Q: What chemical problem does this site on FabG, the bacterial 3-oxoacyl-[acyl-carrier-protein] reductase, pose for a binder?

A: It mixes greasy side chains with exposed loop backbone and charged groups, many of them arginines. A binder has to cover the nonpolar surface without stranding polar groups away from water. All structures and binding outcomes here are predictions from modeled complexes, not measurements.

Q: These are the starting sequences.

Target: MDLGVKGHSALVMGGSRGLGRAIAQAFAEEGMRVAISARDPEVLAAAAREIGASAYPASYDRPGTVRALVEAVLADAGRIDVLVVNSGGPRTGSAIDATADDWQRAFEDVWLPTTEAIRGALPGMIERGYGRILVLTSLAAVEPEPGLVYSNSLRPGLHGLVNTLSREVAKHQVTVNALVPGYMNTQRVLDIQADPTEMHARIPAGRYGEPHELAALAAFLASPRASYITGQAMACDGGLLKSIY

Binder, a 69-residue minibinder: SVLDYFGIDEDIFGDDDDDKEFKRQYEPYAESLKRNTPPSQKKEATIQLIIIAIQFFQYNDDDDDRRRR

This is the structural model for those sequences.
């Protein structure tokens, strides 16, 4: 199947490592012009060379930094057709122990990068009448997980944002969707324990997912072929989630 | 260590700033879980810690692991 994305301009946040890297790789393999962003300049530069992407080092930890990132990509590439928002992994903690400062930092980790990226990229999408916004969330956004109080509380709101924004921009041929990854088979995940048998048994598919399986969904949702899919939170989780929403 | 108690490899953390920040949160949480969990429920507590680690590492995987293959 030809996805029709050759020459499209993409920005993938958190694209030097993990699932963001896999998405950026799939986009490049489909012929997109890919910009990747991450904090560590050396890791990012290596990933960019391997993918054939352009590297944009940025921290996501302060107001204005993601806005500046998007402005830099737009200055160089002229457009962003596909935006993948990836604010990175979760902070741990319990609700009873969380301080006001902990909540402030969790908000800055999750929400500010998301809203700044969308605000920067969206006007051009509306003007051109094409855009794809993909927000990488987590299982905790759908089914709360002990020890992940900040994800449990803040990432569900990203699904609300995705739905709300999708309704506002659908008339401009812009779609907005969330990606909800299950447990993915990366080297660091494999290194957690020698025998993953019990973890595998908890997943209906009987295995971890491969990052390229999530990336294939991302590539399809980024394409013109996905023009009628918007406002959705789509799980790639081997049947792990029990929730029907 | 607390991670040894749960059978979690202590070498899973690297030296970068993201790993240090996560470890700073994760290990105290694991200590609290050990303290508050009866031995009969250790398996469930271990699974909980593994799930938390999976959710961090799948977003922050080490790009150099392809060179080790």
């Amino acid at each position: 199947m030809d996805l029709g994305v050759k020459g499209h301009s993409a920005l993938v946040m958190g694209g030097s490592r993990g699932l963001g890297r896999a998405i950026a790789q799939a986009f490049a393999e489909e012929g997109m012009r890919v910009a990747i962003s991450a904090r560590d300049p050396e890791v990012l530069a290596a990933a960019a060379r391997e993918i054939g992407a352009s590297a944009y080092p940025a921290s996501y930890d302060r107001p204005g930094t993601v806005r500046a990132l998007v402005e830099a990509v737009l200055a160089d590439a002229g457009r962003i057709d596909v935006l993948v928002v990836n604010s990175g992994g979760p902070r741990t903690g319990s609700a009873i122990d969380a301080t006001a400062d902990d909540w402030q930092r969790a908000f800055e980790d999750v929400w500010l990068p998301t809203t700044e990226a969308i605000r920067g990229a969206l006007p051009g999408m509306i003007e051109r009448g094409y855009g794809r916004i993909l927000v990488l969330t987590s299982l905790a956004a759908v089914e709360p997980e002990p020890g992940l109080v900040y994800s449990n509380s803040l990432r569900p709101g990203l699904h609300g944002l995705v739905n709300t924004l999708s309704r506002e921009v659908a008339k401009h041929q812009v779609t907005v969707n969330a990606l909800v990854p299950g447990y993915m088979n990366t080297q660091r995940v494999l290194d957690i324990q020698a025998d993953p048998t019990e973890m595998h048994a908890r997943i209906p598919a009987g295995r971890y997912g491969e990052p390229h399986e999530l990336a294939a969904l991302a590539a399809f949702l980024a394409s013109p072929r996905a023009s009628y899919i918007t406002g959705q939170a789509m799980a790639c989780d081997g049947g792990l989630l029990k929730s029907i929403y | 260590s607390v991670l040894d108690y749960f059978g979690i490899d202590e070498d899973i953390f690297g030296d970068d700033d993201d790993d240090k920040e996560f470890k700073r949160q994760y290990e105290p949480y694991a200590e609290s879980l050990k303290r508050n969990t009866p031995p009969s429920q250790k398996k469930e507590a271990t699974i909980q810690l593994i799930i938390i680690a999976i959710q961090f590492f799948q977003y922050n995987d080490d790009d150099d692991d392809r060179r080790r293959r």

How does the binder variant Asp9Asn/Tyr59Leu fare?

A: Asp9, in a loop, makes a backbone hydrogen bond with target Ile192. Tyr59, in the third helix, rests against target Leu19, Gly88, Gly89, Leu136 and Pro181 and hydrogen-bonds to Thr137's backbone. Predicted affinity is essentially unchanged, so the start remains the running best. Asn9 adds a bond to target Asp191's backbone, while Leu59 keeps only Leu19. A gain and a loss may cancel, or neither may matter much.

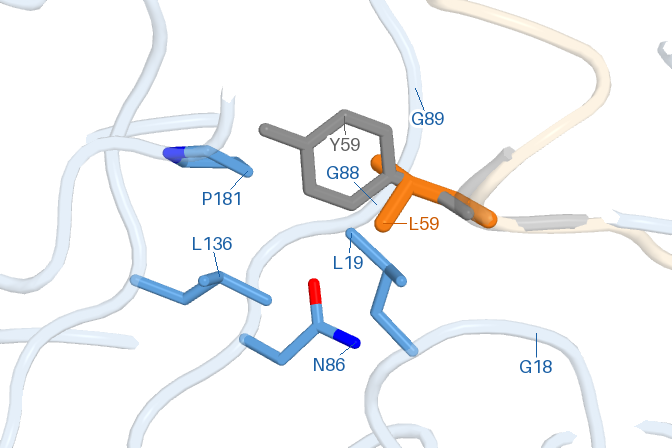
Tyr59Leu near target Leu19, Gly88 and Pro181, with the old side chain gray, the new one orange and target residues blue. Each close-up shows one of several predicted models, with close polar atoms joined by dashes; the description keeps to bonds found in a majority of the models.

Q: What about Tyr59Phe?

A: This removes the hydroxyl from the ring that bonds to target Thr137. The variant ranks about level and is not kept. Phe59 still meets target Leu19, Gly88, Gly89 and Leu136, suggesting that the hydrogen bond adds little.

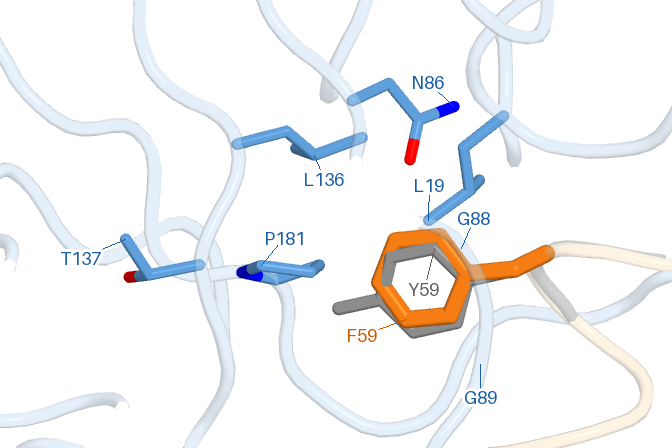
Tyr59Phe beside target Leu19, Leu136 and Thr137.

Q: And Gln58Asp, next door?

A: Gln58 lies against target Leu19 and Met184 and hydrogen-bonds to the backbones of Leu19, Gly182 and Met184. The edit is expected to hurt and is dropped. Asp58 only grazes its surroundings. It is shorter, cannot donate side-chain hydrogen bonds, and probably pays for bringing a charge among nonpolar groups.

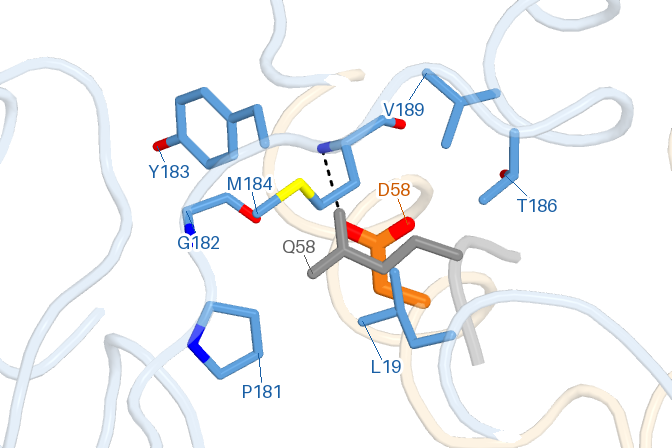
Gln58Asp among target Leu19, Gly182 and Met184.

Q: What does Asp16Asn/Ile47Glu do?

A: Asp16, in a loop, forms a salt bridge with target Arg17, and Ile47, in the third helix, leans on target Glu198, Met199 and Arg202. The predicted effect is neutral, and neither edit is retained. Asn16 gives up its bridge. Glu47 gains one with Arg202 but sits near the like-charged Glu198, so attraction and repulsion may offset each other.

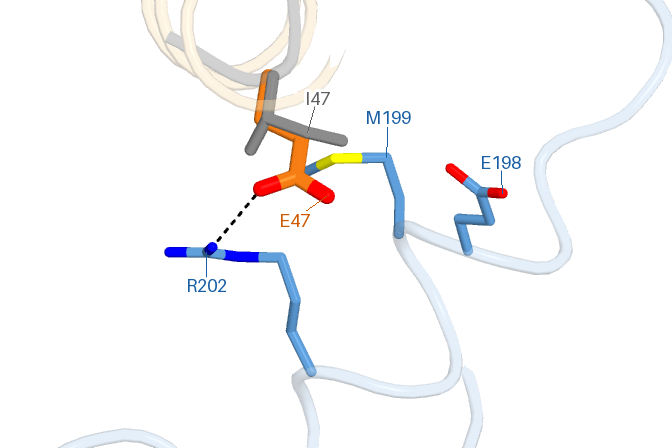
Ile47Glu beside target Glu198, Met199 and Arg202.

Q: How about Asp9Asn/Ile50Val?

A: Asp9 has its backbone bond to target Ile192, while Ile50, in the third helix, sits against target Ile192, Gln193 and Met199. The pair comes out ahead in the prediction and becomes the running best. Asn9 again adds the bond to target Asp191's backbone, and Val50 keeps all three neighbors. Removing a negative charge near Asp191 could help, as could a smaller side chain at 50, but neither edit appears alone, so the credit cannot be assigned.

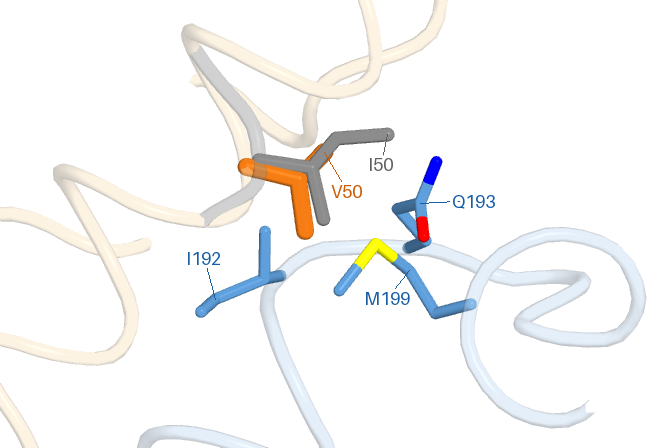
Ile50Val against target Ile192, Gln193 and Met199.

Q: On that background, what happens with Glu21Asp/Asn60Pro?

A: Glu21, in the second helix, pairs with target Arg91, and Asn60, in the loop after the third helix, just brushes target Gly88 and Gly89. The ranking hardly moves, and the running best stands. Asp21 bridges to target Arg91 and Arg105, and Pro60 settles against target Gly14, Asn86, Ser87 and Gly88. These extra contacts bring no evident benefit.

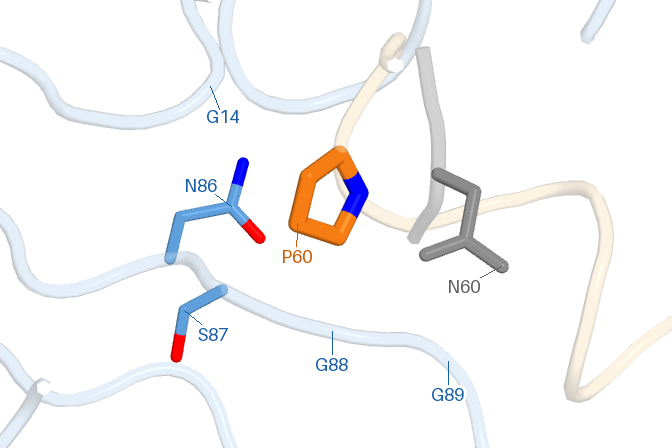
Asn60Pro near target Gly14, Asn86, Ser87 and Gly88.

Q: What is predicted for Gln58Met?

A: Gln58 still touches target Leu19 and Met184 and bonds to the backbones of Gly182 and Met184. The variant comes out about even and is set aside. Met58 lies along target Leu19 and the stretch from Pro181 to Met184. Nonpolar contact seems to make up for the lost hydrogen bonds, but no more.

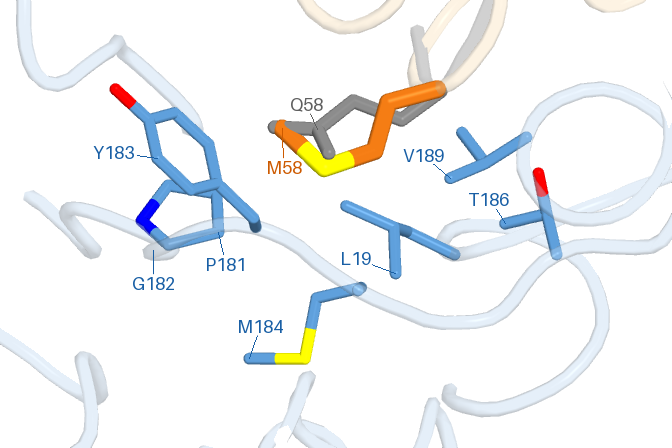
Gln58Met beside target Leu19 and Pro181 through Met184.

Q: And Tyr59Phe on the current running best?

A: Tyr59 has its original neighbors, including the bond to target Thr137. Predicted affinity holds steady, and tyrosine stays. Phe59 contacts target Leu19, Gly88, Leu136, Ser138 and Pro181, so the hydroxyl again looks dispensable.

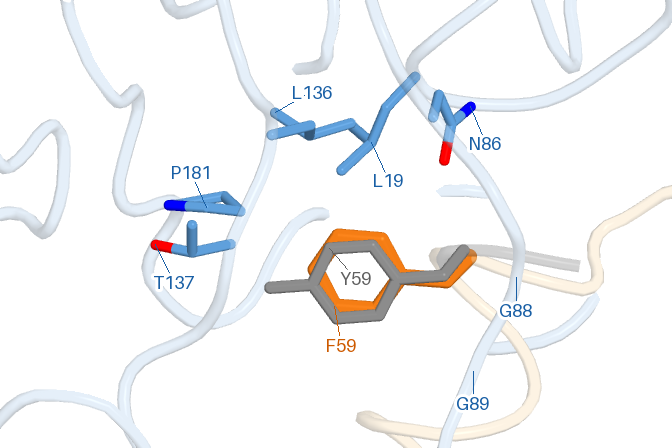
Tyr59Phe among target Leu19, Gly88, Leu136 and Pro181.

Q: What does Gln58Leu give?

A: It replaces the same glutamine, with its packing on target Leu19 and Met184 and its bonds to the target backbone. Predicted affinity rises, making this the running best. Leu58 fits against target Leu19, Met184 and Val189. Shape probably matters as well as greasiness, since the flexible, unbranched methionine only matched glutamine.

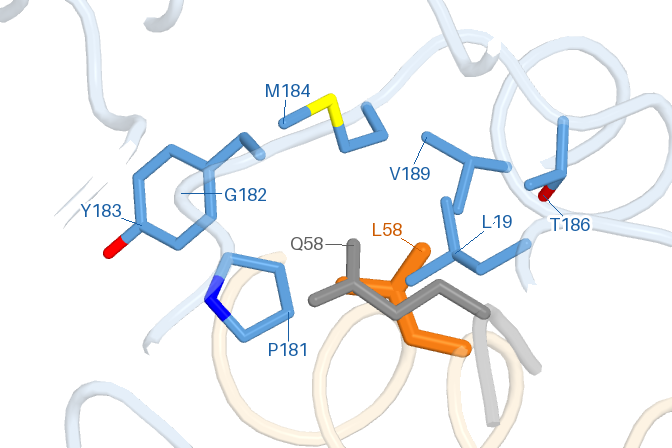
Gln58Leu among target Leu19, Met184 and Val189.

Q: How does Val50Asn/Ile54Gln compare?

A: Val50 touches target Ile192, Gln193 and Met199. Ile54, one helical turn along, touches target Tyr183, Val189, Ile192 and Tyr208. The predicted effect is strongly negative, and both edits are discarded. Asn50 hydrogen-bonds to target Gln193 and Gln54 to target Tyr208, but both lose Ile192, and Gln54 also loses Tyr183. The new bonds probably cannot repay the lost nonpolar packing, though each edit's share is unknown.

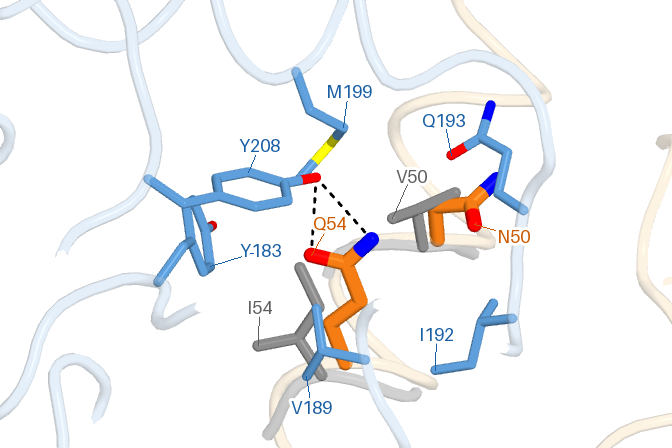
Val50Asn/Ile54Gln near target Tyr183, Ile192, Gln193 and Tyr208.

Q: What about Ile47Pro/Tyr59Phe?

A: Ile47 rests on target Met199 and Arg202. Tyr59 now meets target Gly88, Thr137, Ser138 and Pro181, still bonding to Thr137. This variant ranks lower and is not adopted. Pro47 keeps both neighbors, and Phe59 touches target Gly88, Leu136, Ser138 and Arg155. Nearby, binder Glu44 loses a salt bridge to target Arg202. Proline is the likelier cause, since it disrupts helical hydrogen bonding and Tyr59Phe alone is neutral on earlier backgrounds.

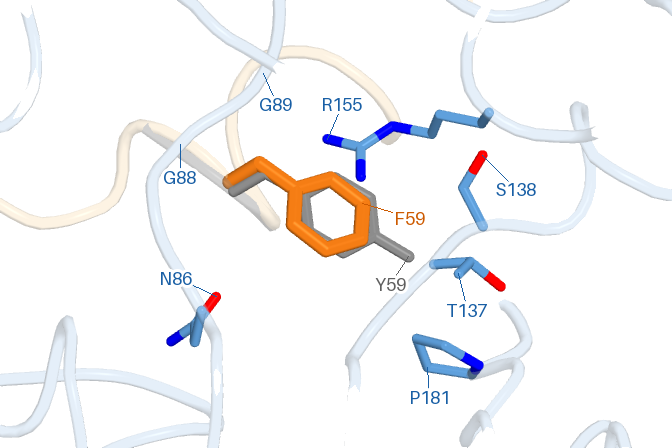
Tyr59Phe near target Gly88, Ser138 and Arg155.

Q: And Leu58Val?

A: Leu58 spans target Leu19, Met184 and Val189. Predicted affinity falls sharply, so leucine stays. Val58 reaches only Leu19, and binder Tyr59 trades its bond to target Thr137 for other backbone partners. Valine is probably too short to fill the space, and its branching close to the backbone suits a helix less well.

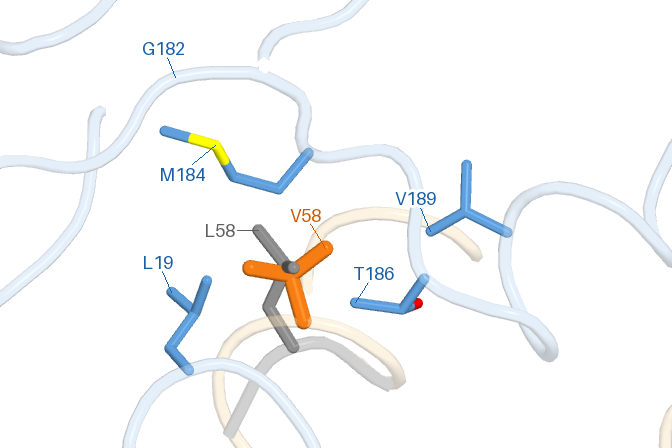
Leu58Val near target Leu19, Met184 and Val189.

Q: What happens with Glu21Tyr?

A: In the running best, Glu21 lies against target Arg91. The prediction shows no real change, and the edit is left out. Tyr21 keeps that contact and adds a hydrogen bond to target Asp102. The position seems tolerant, with no need for a negative charge.

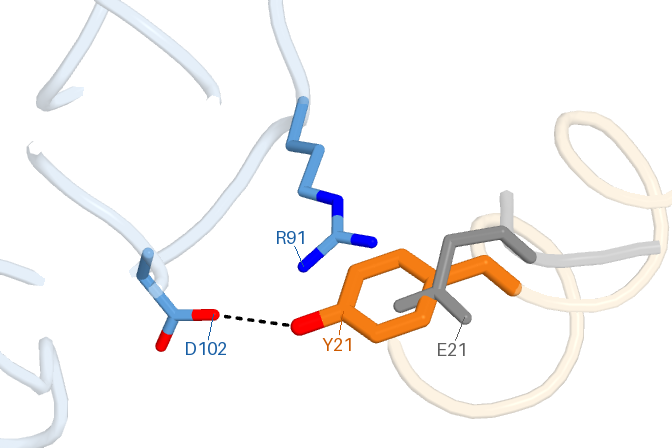
Glu21Tyr beside target Arg91 and Asp102.

Q: How does Lys43Leu do?

A: Lys43, in the third helix, lies against target Glu198 and forms a salt bridge with it. The variant comes out behind in the prediction, so lysine remains. Leu43 still touches Glu198 but cannot pair with its charge, which likely explains the decline.

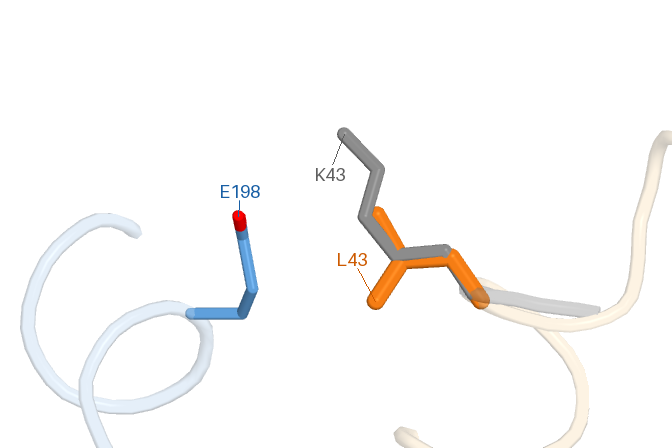
Lys43Leu beside target Glu198.

Q: And Gln25Ser?

A: Gln25, in the second helix, makes only glancing contact with target Thr92 at this stage. The edit is expected to hurt and is not carried forward. Ser25 hydrogen-bonds to Thr92, so its own contacts do not explain the result. Serine's weaker preference for helices may contribute, as may contacts lost elsewhere, between binder Ile54 and target Tyr208 and between binder Asn60 and target Arg188.

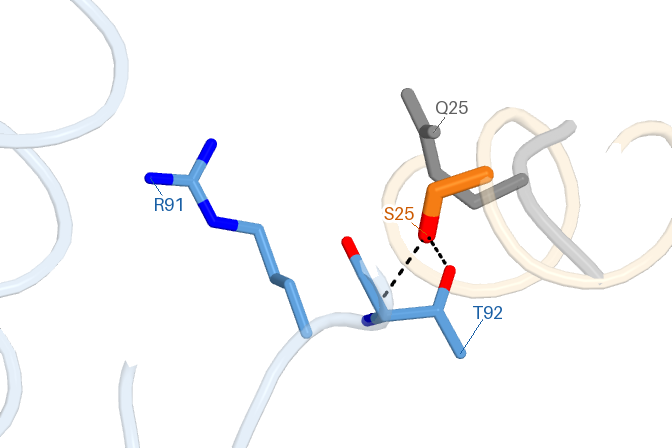
Gln25Ser near target Arg91 and Thr92.

Q: Which design is best overall?

A: The one carrying Asp9Asn/Ile50Val/Gln58Leu. It ranks far higher than the start in the prediction, and its interface is modeled with confidence.

Its sequence is: SVLDYFGINEDIFGDDDDDKEFKRQYEPYAESLKRNTPPSQKKEATIQLVIIAIQFFLYNDDDDDRRRR

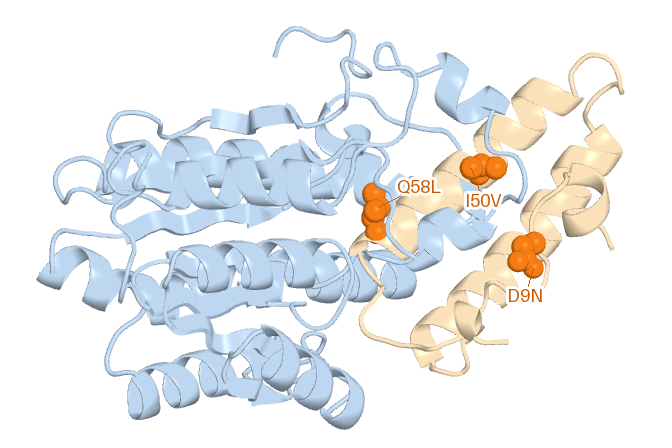
The final complex, with the target pale blue, the binder pale orange and side chains that differ from the start as orange spheres.

Q: What does this target want from a binder?

A: The predictions favor an intact helix with a well-fitted nonpolar face. Binder position 58 does best with leucine, reaching target Leu19, Met184 and Val189. Positions 50 and 54, judged together, favor nonpolar side chains such as valine and isoleucine against the patch around target Ile192. Position 43 favors a positive charge opposite target Glu198, and Asn9, bonding to the target backbone, is favored in company with Val50. Position 59 accepts either tyrosine or phenylalanine, position 21 is permissive, and position 25 prefers glutamine to serine.

The predictions argue against aspartate or valine at 58, against making both 50 and 54 polar, and probably against proline at 47. Above all, they warn against giving up nonpolar packing on this face for extra hydrogen bonds.